# Shaping a minibinder for a phage tail fiber protein

A tryptophan stands out at this site, set in a strand of the target among leucine, phenylalanine and tyrosine side chains. The target is a tail fiber protein, or possibly one domain of it, from an unclassified Caudoviricetes phage.

Target sequence: MSKTDFLYFCPFAIGFFHPIANKDAINDSMKKIDSGVASKYIGLNPEGFSLGADDNGLPTWVKIKLSKDEIFNSEMNALNATYDKAMTDLSVEYNIALARDRSTETEKVKAISDKITALDGKYEADQTVISNKYFGE

Starting binder, 75 residues: SNDLDKLSKEELEFFKELAEDFGGTLVAVEIKEEEDATVYIVKIEGDKNKYIQARRYKDPKLLPHGFILEPRPLN

Structure prediction before any mutation:
Amino acid sequence: MSKTDFLYFCPFAIGFFHPIANKDAINDSMKKIDSGVASKYIGLNPEGFSLGADDNGLPTWVKIKLSKDEIFNSEMNALNATYDKAMTDLSVEYNIALARDRSTETEKVKAISDKITALDGKYEADQTVISNKYFGE
Amino acid sequence: SNDLDKLSKEELEFFKELAEDFGGTLVAVEIKEEEDATVYIVKIEGDKNKYIQARRYKDPKLLPHGFILEPRPLN
Repeated sequence: MSKTDFLYFCPFAIGFFHPIANKDAINDSMKKIDSGVASKYIGLNPEGFSLGADDNGLPTWVKIKLSKDEIFNSEMNALNATYDKAMTDLSVEYNIALARDRSTETEKVKAISDKITALDGKYEADQTVISNKYFGE
Repeated sequence: SNDLDKLSKEELEFFKELAEDFGGTLVAVEIKEEEDATVYIVKIEGDKNKYIQARRYKDPKLLPHGFILEPRPLN
């Protein structure tokens, strides 16, 4: 049980001020919030949410958005995993074909080499697309 | 760790009163320094609400003066 009936919410600082201990910090932009309501926002956040202010300057839970860097890294990791898998598969195929043909100049070995070249080109293009999406001109 | 003995008299009095207002007793604090603020993670023992996070900005000219009560993040 809180001894005070309310706390002041500051929509710019995104936090609560005690009406007695913080008396000198209280200003007109802050909103009186019933202590029972305010106590819900001073504990642990619901998973995936942070404290924010609604359009009326009142406290509300706001869904945490991934940062630009976090989204970029997630997309790059997915791209890298796809490339690593595809390149590993092609490398195995190349080595088998080379061992069977005993020459780098056969039609089969050259076709796999062309696929590797194409995969590298696609990977570089895809990296550029992701980079431009988040950090491009 | 427990940083209660590192609190100023003003800080200790504030957190003791805060704990009492939340129906508990101040038992511990952890102090974390940030570039622009000091953050206090306050442990209160009672029936409810065991941890409260408070923030005090270092430059009172630019930001609200005093202790700002905020939720403690899960992560």

Every structure and outcome here is a computational prediction, judged at the interface rather than measured. Each candidate carries one or more swaps in the binder and is compared with the reference, the best design so far.

## Candidate 1

Problem: Is predicted binding impaired by changing glutamate 20 to arginine?

Solution: Yes, it is plainly impaired. Glu20, in the binder's first helix, forms a salt bridge with target Lys3. The variant has no reliable modelled placement, but arginine would set one positive charge against another, a likely cause. The starting design remains the reference.

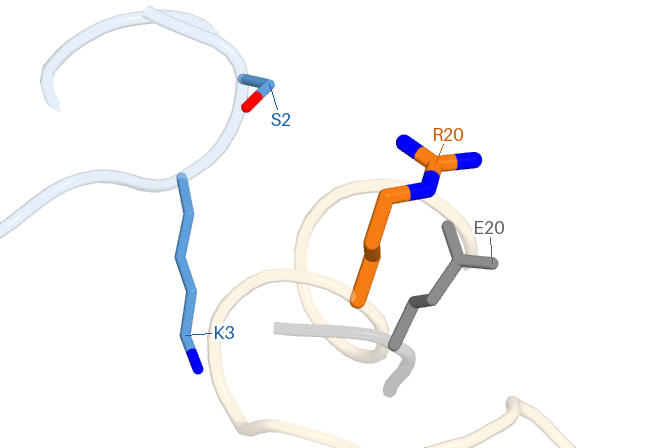
Glutamate 20 to arginine near target Ser2 and Lys3, with the old side chain gray, the new one orange and target residues blue. Only one of the repeated predictions is pictured each time, with dashes for its possible hydrogen bonds; the text follows the consensus of the predictions, so the two can differ.

## Candidate 2

Problem: Could you say whether aspartate 21 to glutamate, leucine 69 to isoleucine and leucine 74 to alanine together favor binding?

Solution: Yes, they are predicted to be highly favorable. In the first helix, Glu21 keeps aspartate's backbone pairing with target Lys3. It gives up packing on that lysine and a hydrogen bond to target His18, and its longer side chain lies against target His18 and Ile20. Nearby, binder Leu18 gains contact with target Ala21, and binder Phe22 with target His18.

In the binder's closing loop, Ile69 preserves leucine's backbone bond to target Phe16 and its packing on target Phe16 and Ile42. Ala74 only grazes target Leu44, Asn45 and Glu47, where leucine rested. A snugger helix may explain the gain, though no single swap can be credited. All three carry forward in the new reference.

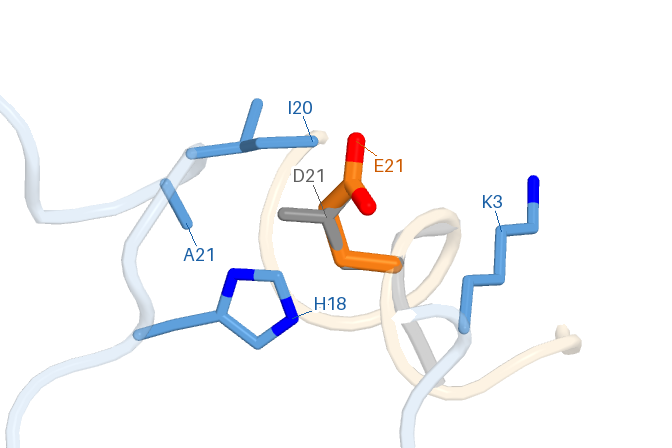
Aspartate 21 to glutamate, with the binders overlaid beside target Lys3, His18, Ile20 and Ala21.

## Candidate 3

Problem: Do glutamate 17 to arginine, glutamate 20 to valine and glutamate 70 to glutamine damage the interface?

Solution: Yes, predicted binding clearly suffers. Binder Arg17 still meets target Ala21, but Val20 hardly reaches target Lys3, to which glutamate made a backbone hydrogen bond. Binder Leu18 also leaves target Ala21. In the loop, Gln70 bonds to the backbone of target Ile14, and Ile68 picks up target Ala13. The helix's losses may outweigh these additions, and the reference stands.

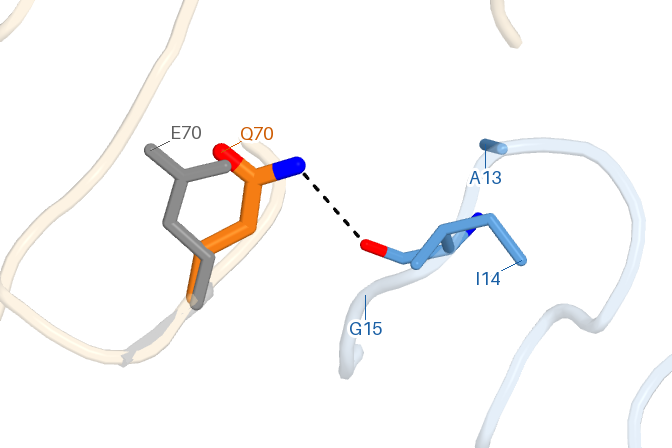
Glutamate 70 to glutamine beside target Ala13, Ile14 and Gly15.

## Candidate 4

Problem: Describe the change in predicted affinity from glutamate 17 to asparagine, arginine 72 to valine and proline 73 to histidine.

Solution: Predicted affinity falls sharply. Binder Arg72 pairs its backbone with target Gly43 and Asn45 and lies along target Leu44, while valine keeps only the Gly43 bond. Binder His73, like proline, makes only glancing contact. In the helix, Asn17 meets target Met1 instead of Ala21, and Glu21 loses its backbone bond to target Lys3. Both binding segments seem to loosen, so the swaps are dropped.

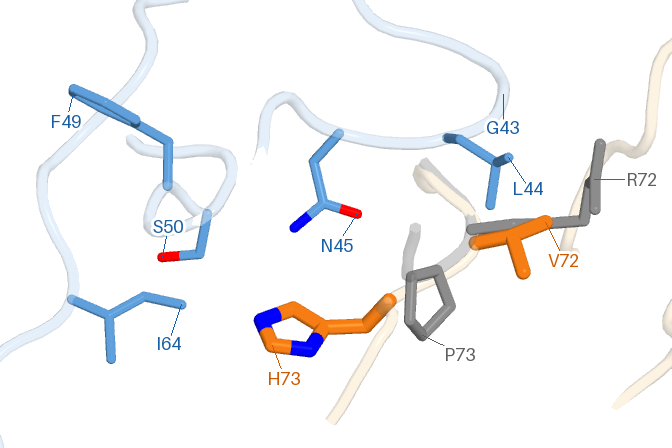
Arginine 72 to valine and proline 73 to histidine near target Gly43, Leu44, Asn45 and Ser50.

## Candidate 5

Problem: Is the phenylalanine 22 to histidine variant likely to gain or lose affinity?

Solution: It is predicted to lose a great deal. Phe22, in the binder's first helix, rests against target Ser2 and His18. With histidine, the model finds no dependable arrangement of the complex. A smaller, more polar ring probably fills this space poorly, and Phe22 stays.

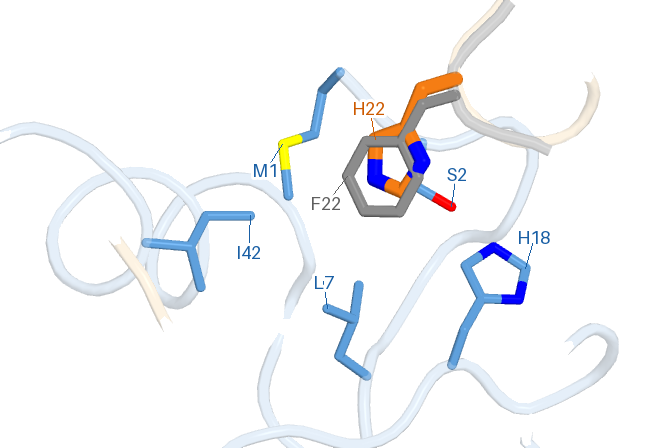
Phenylalanine 22 to histidine among target Met1, Ser2, Leu7, His18 and Ile42.

## Candidate 6

Problem: State how proline 71 to aspartate alters the modelled interaction.

Solution: The modelled interaction is greatly diminished. Pro71, in the binder's loop, nestles among target Tyr41, Asn45, Leu51 and Trp61. The variant's position is uncertain, but aspartate would bring a charge into a largely hydrophobic pocket and remove proline's rigidity. Either could be costly, and the reference is unchanged.

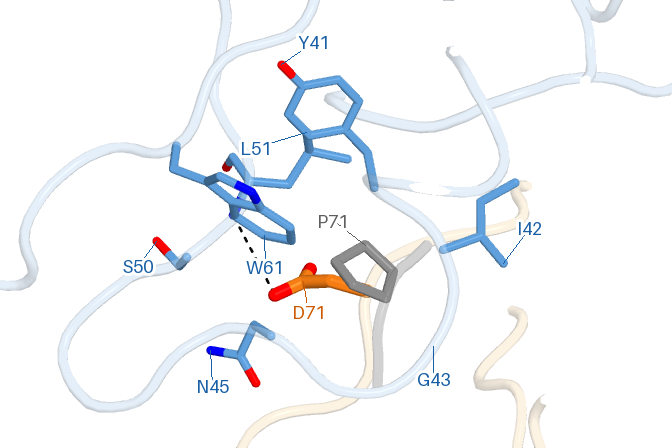
Proline 71 to aspartate among target Tyr41, Asn45, Leu51 and Trp61.

## Candidate 7

Problem: Is predicted binding impaired by glutamate 17 to tryptophan?

Solution: Yes, severely. Binder Trp17 lies against target His18, whereas glutamate touched target Ala21. Binder Glu21 gains contacts with target Lys3 and Thr4 but leaves Ile20, while binder Phe14 and Leu18 part from target Asn22 and Ala21, respectively. The bulky ring appears to push the helix out of its seat. The swap is discarded.

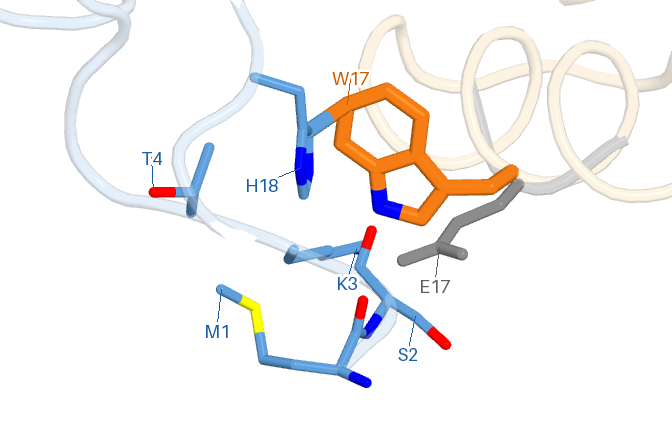
Glutamate 17 to tryptophan, with the binders overlaid near target Met1, Lys3, Thr4 and His18.

## Candidate 8

Problem: Would glutamate 17 to aspartate, phenylalanine 22 to valine and arginine 72 to lysine be a favorable combination?

Solution: No, the prediction is strongly unfavorable, with no trustworthy geometry for the complex. The shorter Asp17 might not reach target Ala21, and Val22 lacks the ring that met target Ser2 and His18. Lys72 keeps the charge but may sit differently on target Leu44. The effects cannot be separated, and none of these swaps is kept.

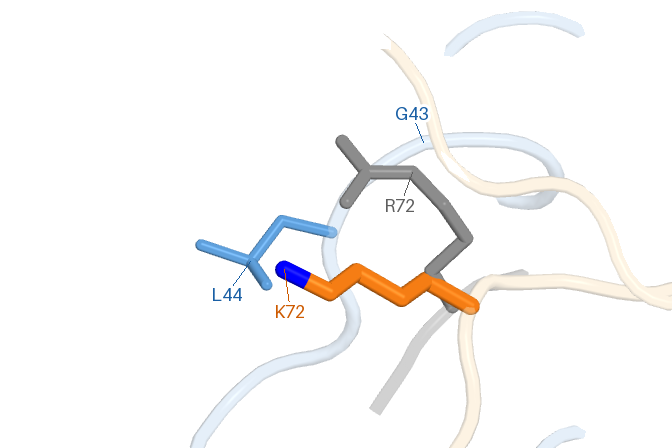
Arginine 72 to lysine beside target Gly43 and Leu44.

## Candidate 9

Problem: Can you tell me whether phenylalanine 67 to methionine damages the interface?

Solution: Yes, predicted binding suffers badly, and the binder cannot be placed with confidence. Phe67, in the binder's loop, makes a backbone hydrogen bond with target Asn22, which methionine could also make. The contacts do not explain this result, though the ring may help shape the loop. Phe67 is retained.

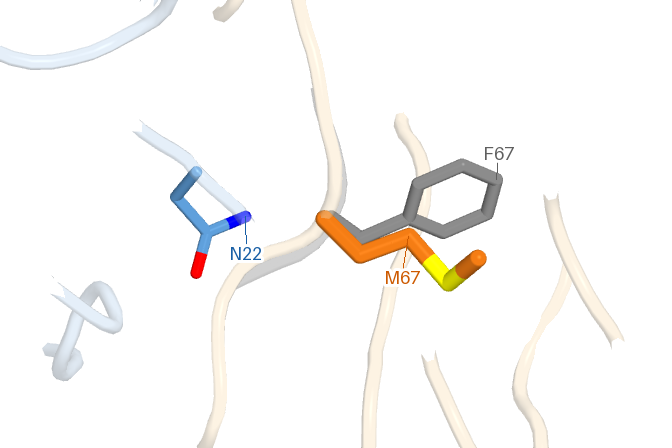
Phenylalanine 67 to methionine beside target Asn22.

## Candidate 10

Problem: What happens to predicted affinity with glutamate 21 to arginine, glycine 23 to threonine and asparagine 75 to aspartate?

Solution: Predicted affinity drops steeply. Binder Arg21 still lies against target His18 and Ile20 but lacks the backbone bond to target Lys3. Binder Leu18 and Phe22 lose target Ala21 and Ser2, respectively. Just past the helix, Thr23 only brushes the target, as glycine did, and binder position 75 has no lasting contact either way. Arginine's charge or the loss of a flexible glycine may unsettle the helix. The reference holds.

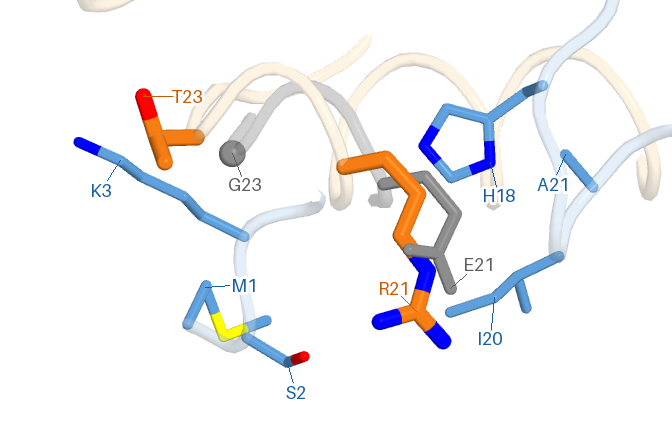
Glutamate 21 to arginine and glycine 23 to threonine near target Met1, Lys3, His18 and Ile20.

## Candidate 11

Problem: Assess whether the arginine 72 to proline variant is likely to gain or lose affinity.

Solution: It is expected to lose heavily, and no convincing bound structure emerges. Binder Arg72 pairs its backbone with target Gly43 and Asn45. Proline has no amide hydrogen to donate and cannot stretch along target Leu44, so it probably disrupts this pairing. Arg72 stays.

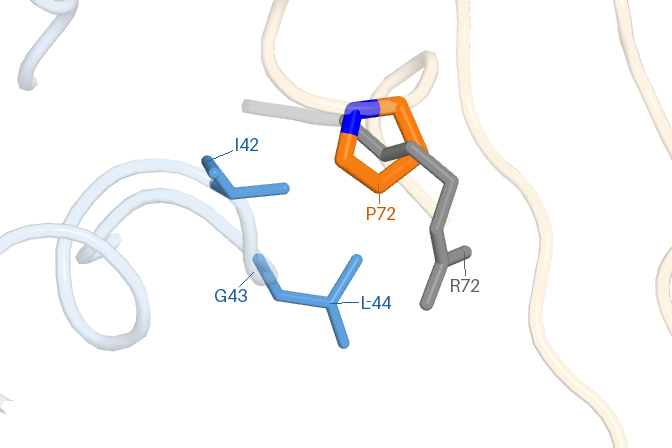
Arginine 72 to proline beside target Ile42, Gly43 and Leu44.

## Candidate 12

Problem: How do glutamate 21 to isoleucine, lysine 50 to valine and arginine 72 to isoleucine alter the modelled interaction?

Solution: The modelled interaction is much weaker, and the binder's placement is unresolved. Binder Lys50, in a strand, only skims target Met1. Binder Glu21 and Arg72, however, both combine backbone bonds with packing, against target His18 and Ile20 for the first and Leu44 for the second. Branched isoleucine may mimic these long, flexible side chains poorly, though no swap is tested alone here. The candidate is set aside.

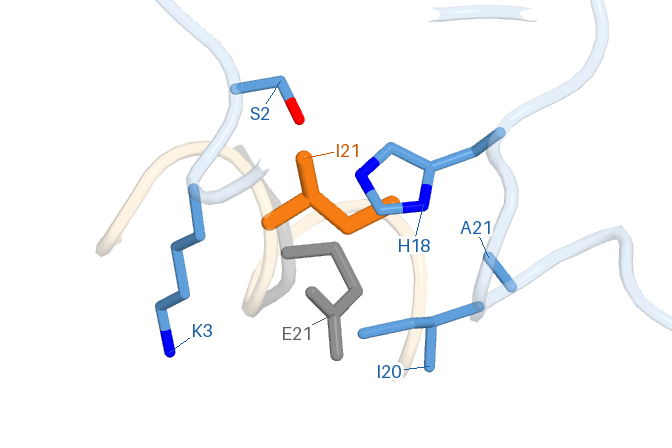
Glutamate 21 to isoleucine near target Lys3, His18, Ile20 and Ala21.

## Candidate 13

Problem: Is predicted binding impaired by isoleucine 68 to tyrosine?

Solution: Yes, by a wide margin. Ile68, in the binder's loop, fits against target Gly15 and Phe17. The variant yields no credible complex, so crowding by tyrosine's large ring is only an inference. The reference keeps its isoleucine.

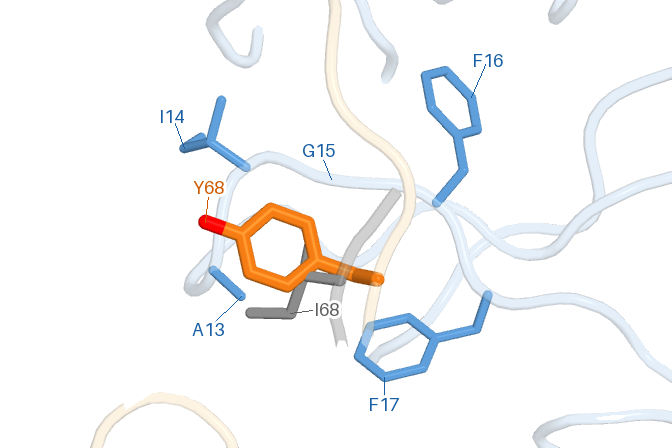
Isoleucine 68 to tyrosine along target Ala13 through Phe17.

## Candidate 14

Problem: Could you say whether glutamate 21 to tryptophan, leucine 62 to tyrosine and phenylalanine 67 to methionine are favorable together?

Solution: No, they are predicted to be plainly unfavorable. Binder Trp21 hydrogen bonds to target Thr4 and touches target Leu7, His18 and Ser35, but gives up the backbone bond to target Lys3. Binder Leu18 loses target Ala21, and Phe22 loses target Ser2 and His18. Tyr62, in the second helix, newly reaches target Ala13, and Met67 keeps the backbone bond to target Asn22. The new contacts apparently fail to repay those lost, and the reference stands.

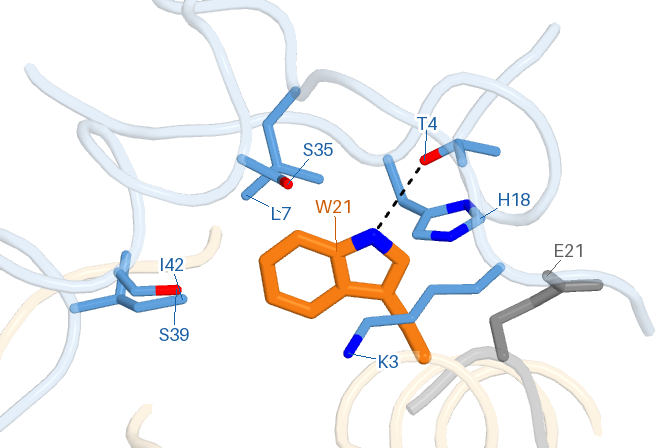
Glutamate 21 to tryptophan among target Lys3, Thr4, Leu7, His18 and Ser35.

## Candidate 15

Problem: Does glutamate 17 to leucine damage the interface?

Solution: No, predicted binding clearly benefits. Binder Leu17 keeps the contact with target Ala21 and adds target Ile20. Binder Leu18 now also reaches target His18, and Pro71 reaches target Ile42. Leucine favors helices and seems to suit this nonpolar patch, without glutamate's charge or tryptophan's bulk. This candidate becomes the reference.

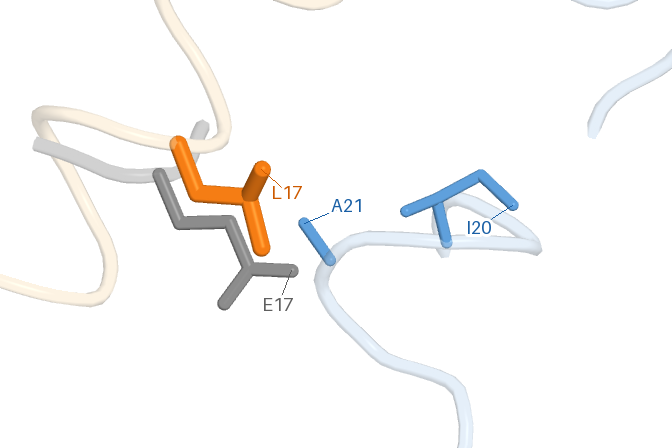
Glutamate 17 to leucine beside target Ile20 and Ala21.

## Candidate 16

Problem: Describe the change in predicted affinity from isoleucine 68 to proline.

Solution: Predicted affinity falls a long way. Binder Pro68 still meets target Gly15 and Phe17 and adds Ala13. Binder Tyr57 gains a bond to the backbone of target Ala13, while Phe22 loses target Ile42. These contacts hardly account for so large a drop, although proline may strain the loop where it runs beside the target's strand. Ile68 remains.

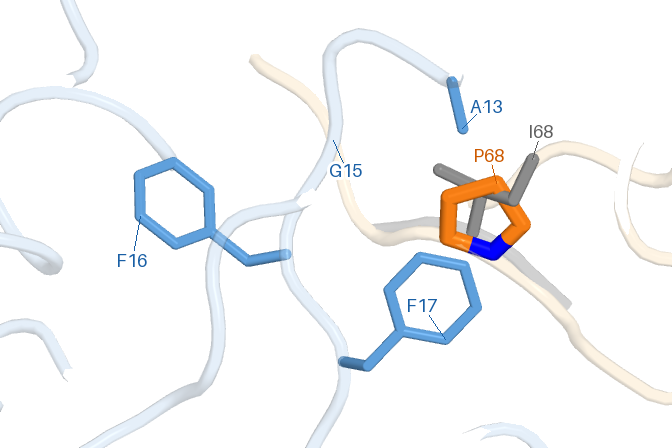
Isoleucine 68 to proline near target Ala13, Gly15, Phe16 and Phe17.

## Candidate 17

Problem: Is a variant with glutamate 70 to phenylalanine, proline 73 to valine and alanine 74 to histidine likely to gain or lose affinity?

Solution: It is predicted to lose substantially, with no well-defined bound position. Binder Glu70 only grazes target Tyr41 and Ile42, and Pro73 and Ala74 are just as loosely in touch around target Leu44 and Asn45. Lost contacts therefore explain little. Added bulk or altered loop shape could disturb binder Pro71 and Arg72 between them. The reference is kept.

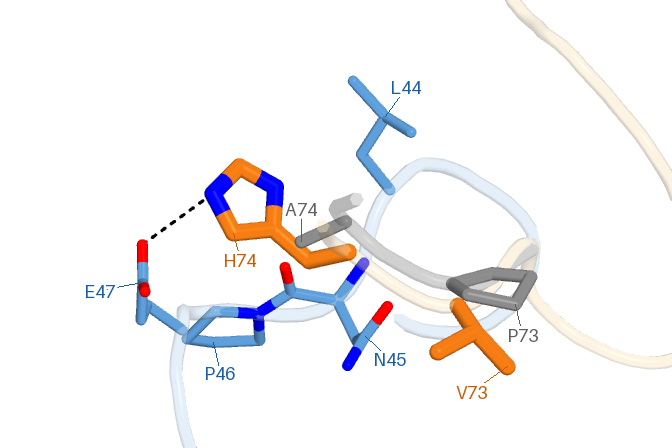
Alanine 74 to histidine and proline 73 to valine near target Leu44, Asn45, Pro46 and Glu47.

## The resulting design

Candidate 15 is the best overall, with a confidently modelled interface and far better predicted binding than the start. It carries glutamate 17 to leucine, aspartate 21 to glutamate, leucine 69 to isoleucine and leucine 74 to alanine.

Final binder: SNDLDKLSKEELEFFKLLAEEFGGTLVAVEIKEEEDATVYIVKIEGDKNKYIQARRYKDPKLLPHGFIIEPRPAN

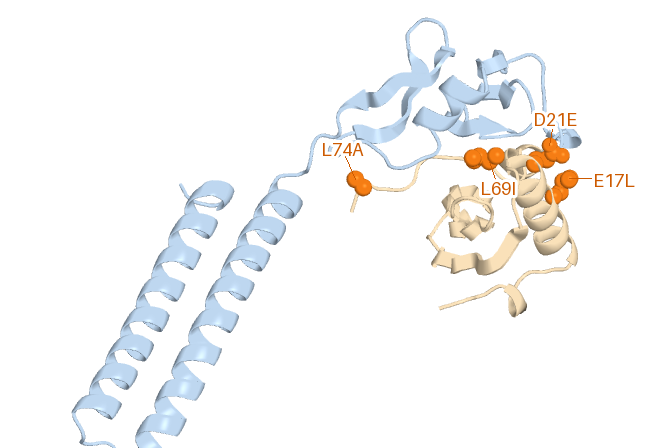
The whole final complex, with the target pale blue, the binder pale orange and side chains that differ from the start as orange spheres.

## What this target wants

The predictions favor a helix and an extended loop working together. On the binder's helix, they favor nonpolar Phe14, Leu17 and Leu18 over target Ala21 and its neighbors, and aromatic Phe22 against target His18 and Ile42. Glutamates at binder positions 20 and 21 hold target Lys3 through backbone bonds.

In the binder's loop, they favor Phe67 by target Asn22, branched aliphatic Ile68 and Ile69 along target Gly15 to Phe17, and compact Pro71 against target Trp61. Binder Ile69 and Arg72 supply backbone pairing, with the arginine also lying along target Leu44.

Single swaps argue against binder tryptophan at 17, arginine at 20, histidine at 22, methionine at 67, tyrosine or proline at 68, aspartate at 71 and proline at 72. In these models, a new contact seldom pays when it comes at the cost of the helix's packing or backbone bonds.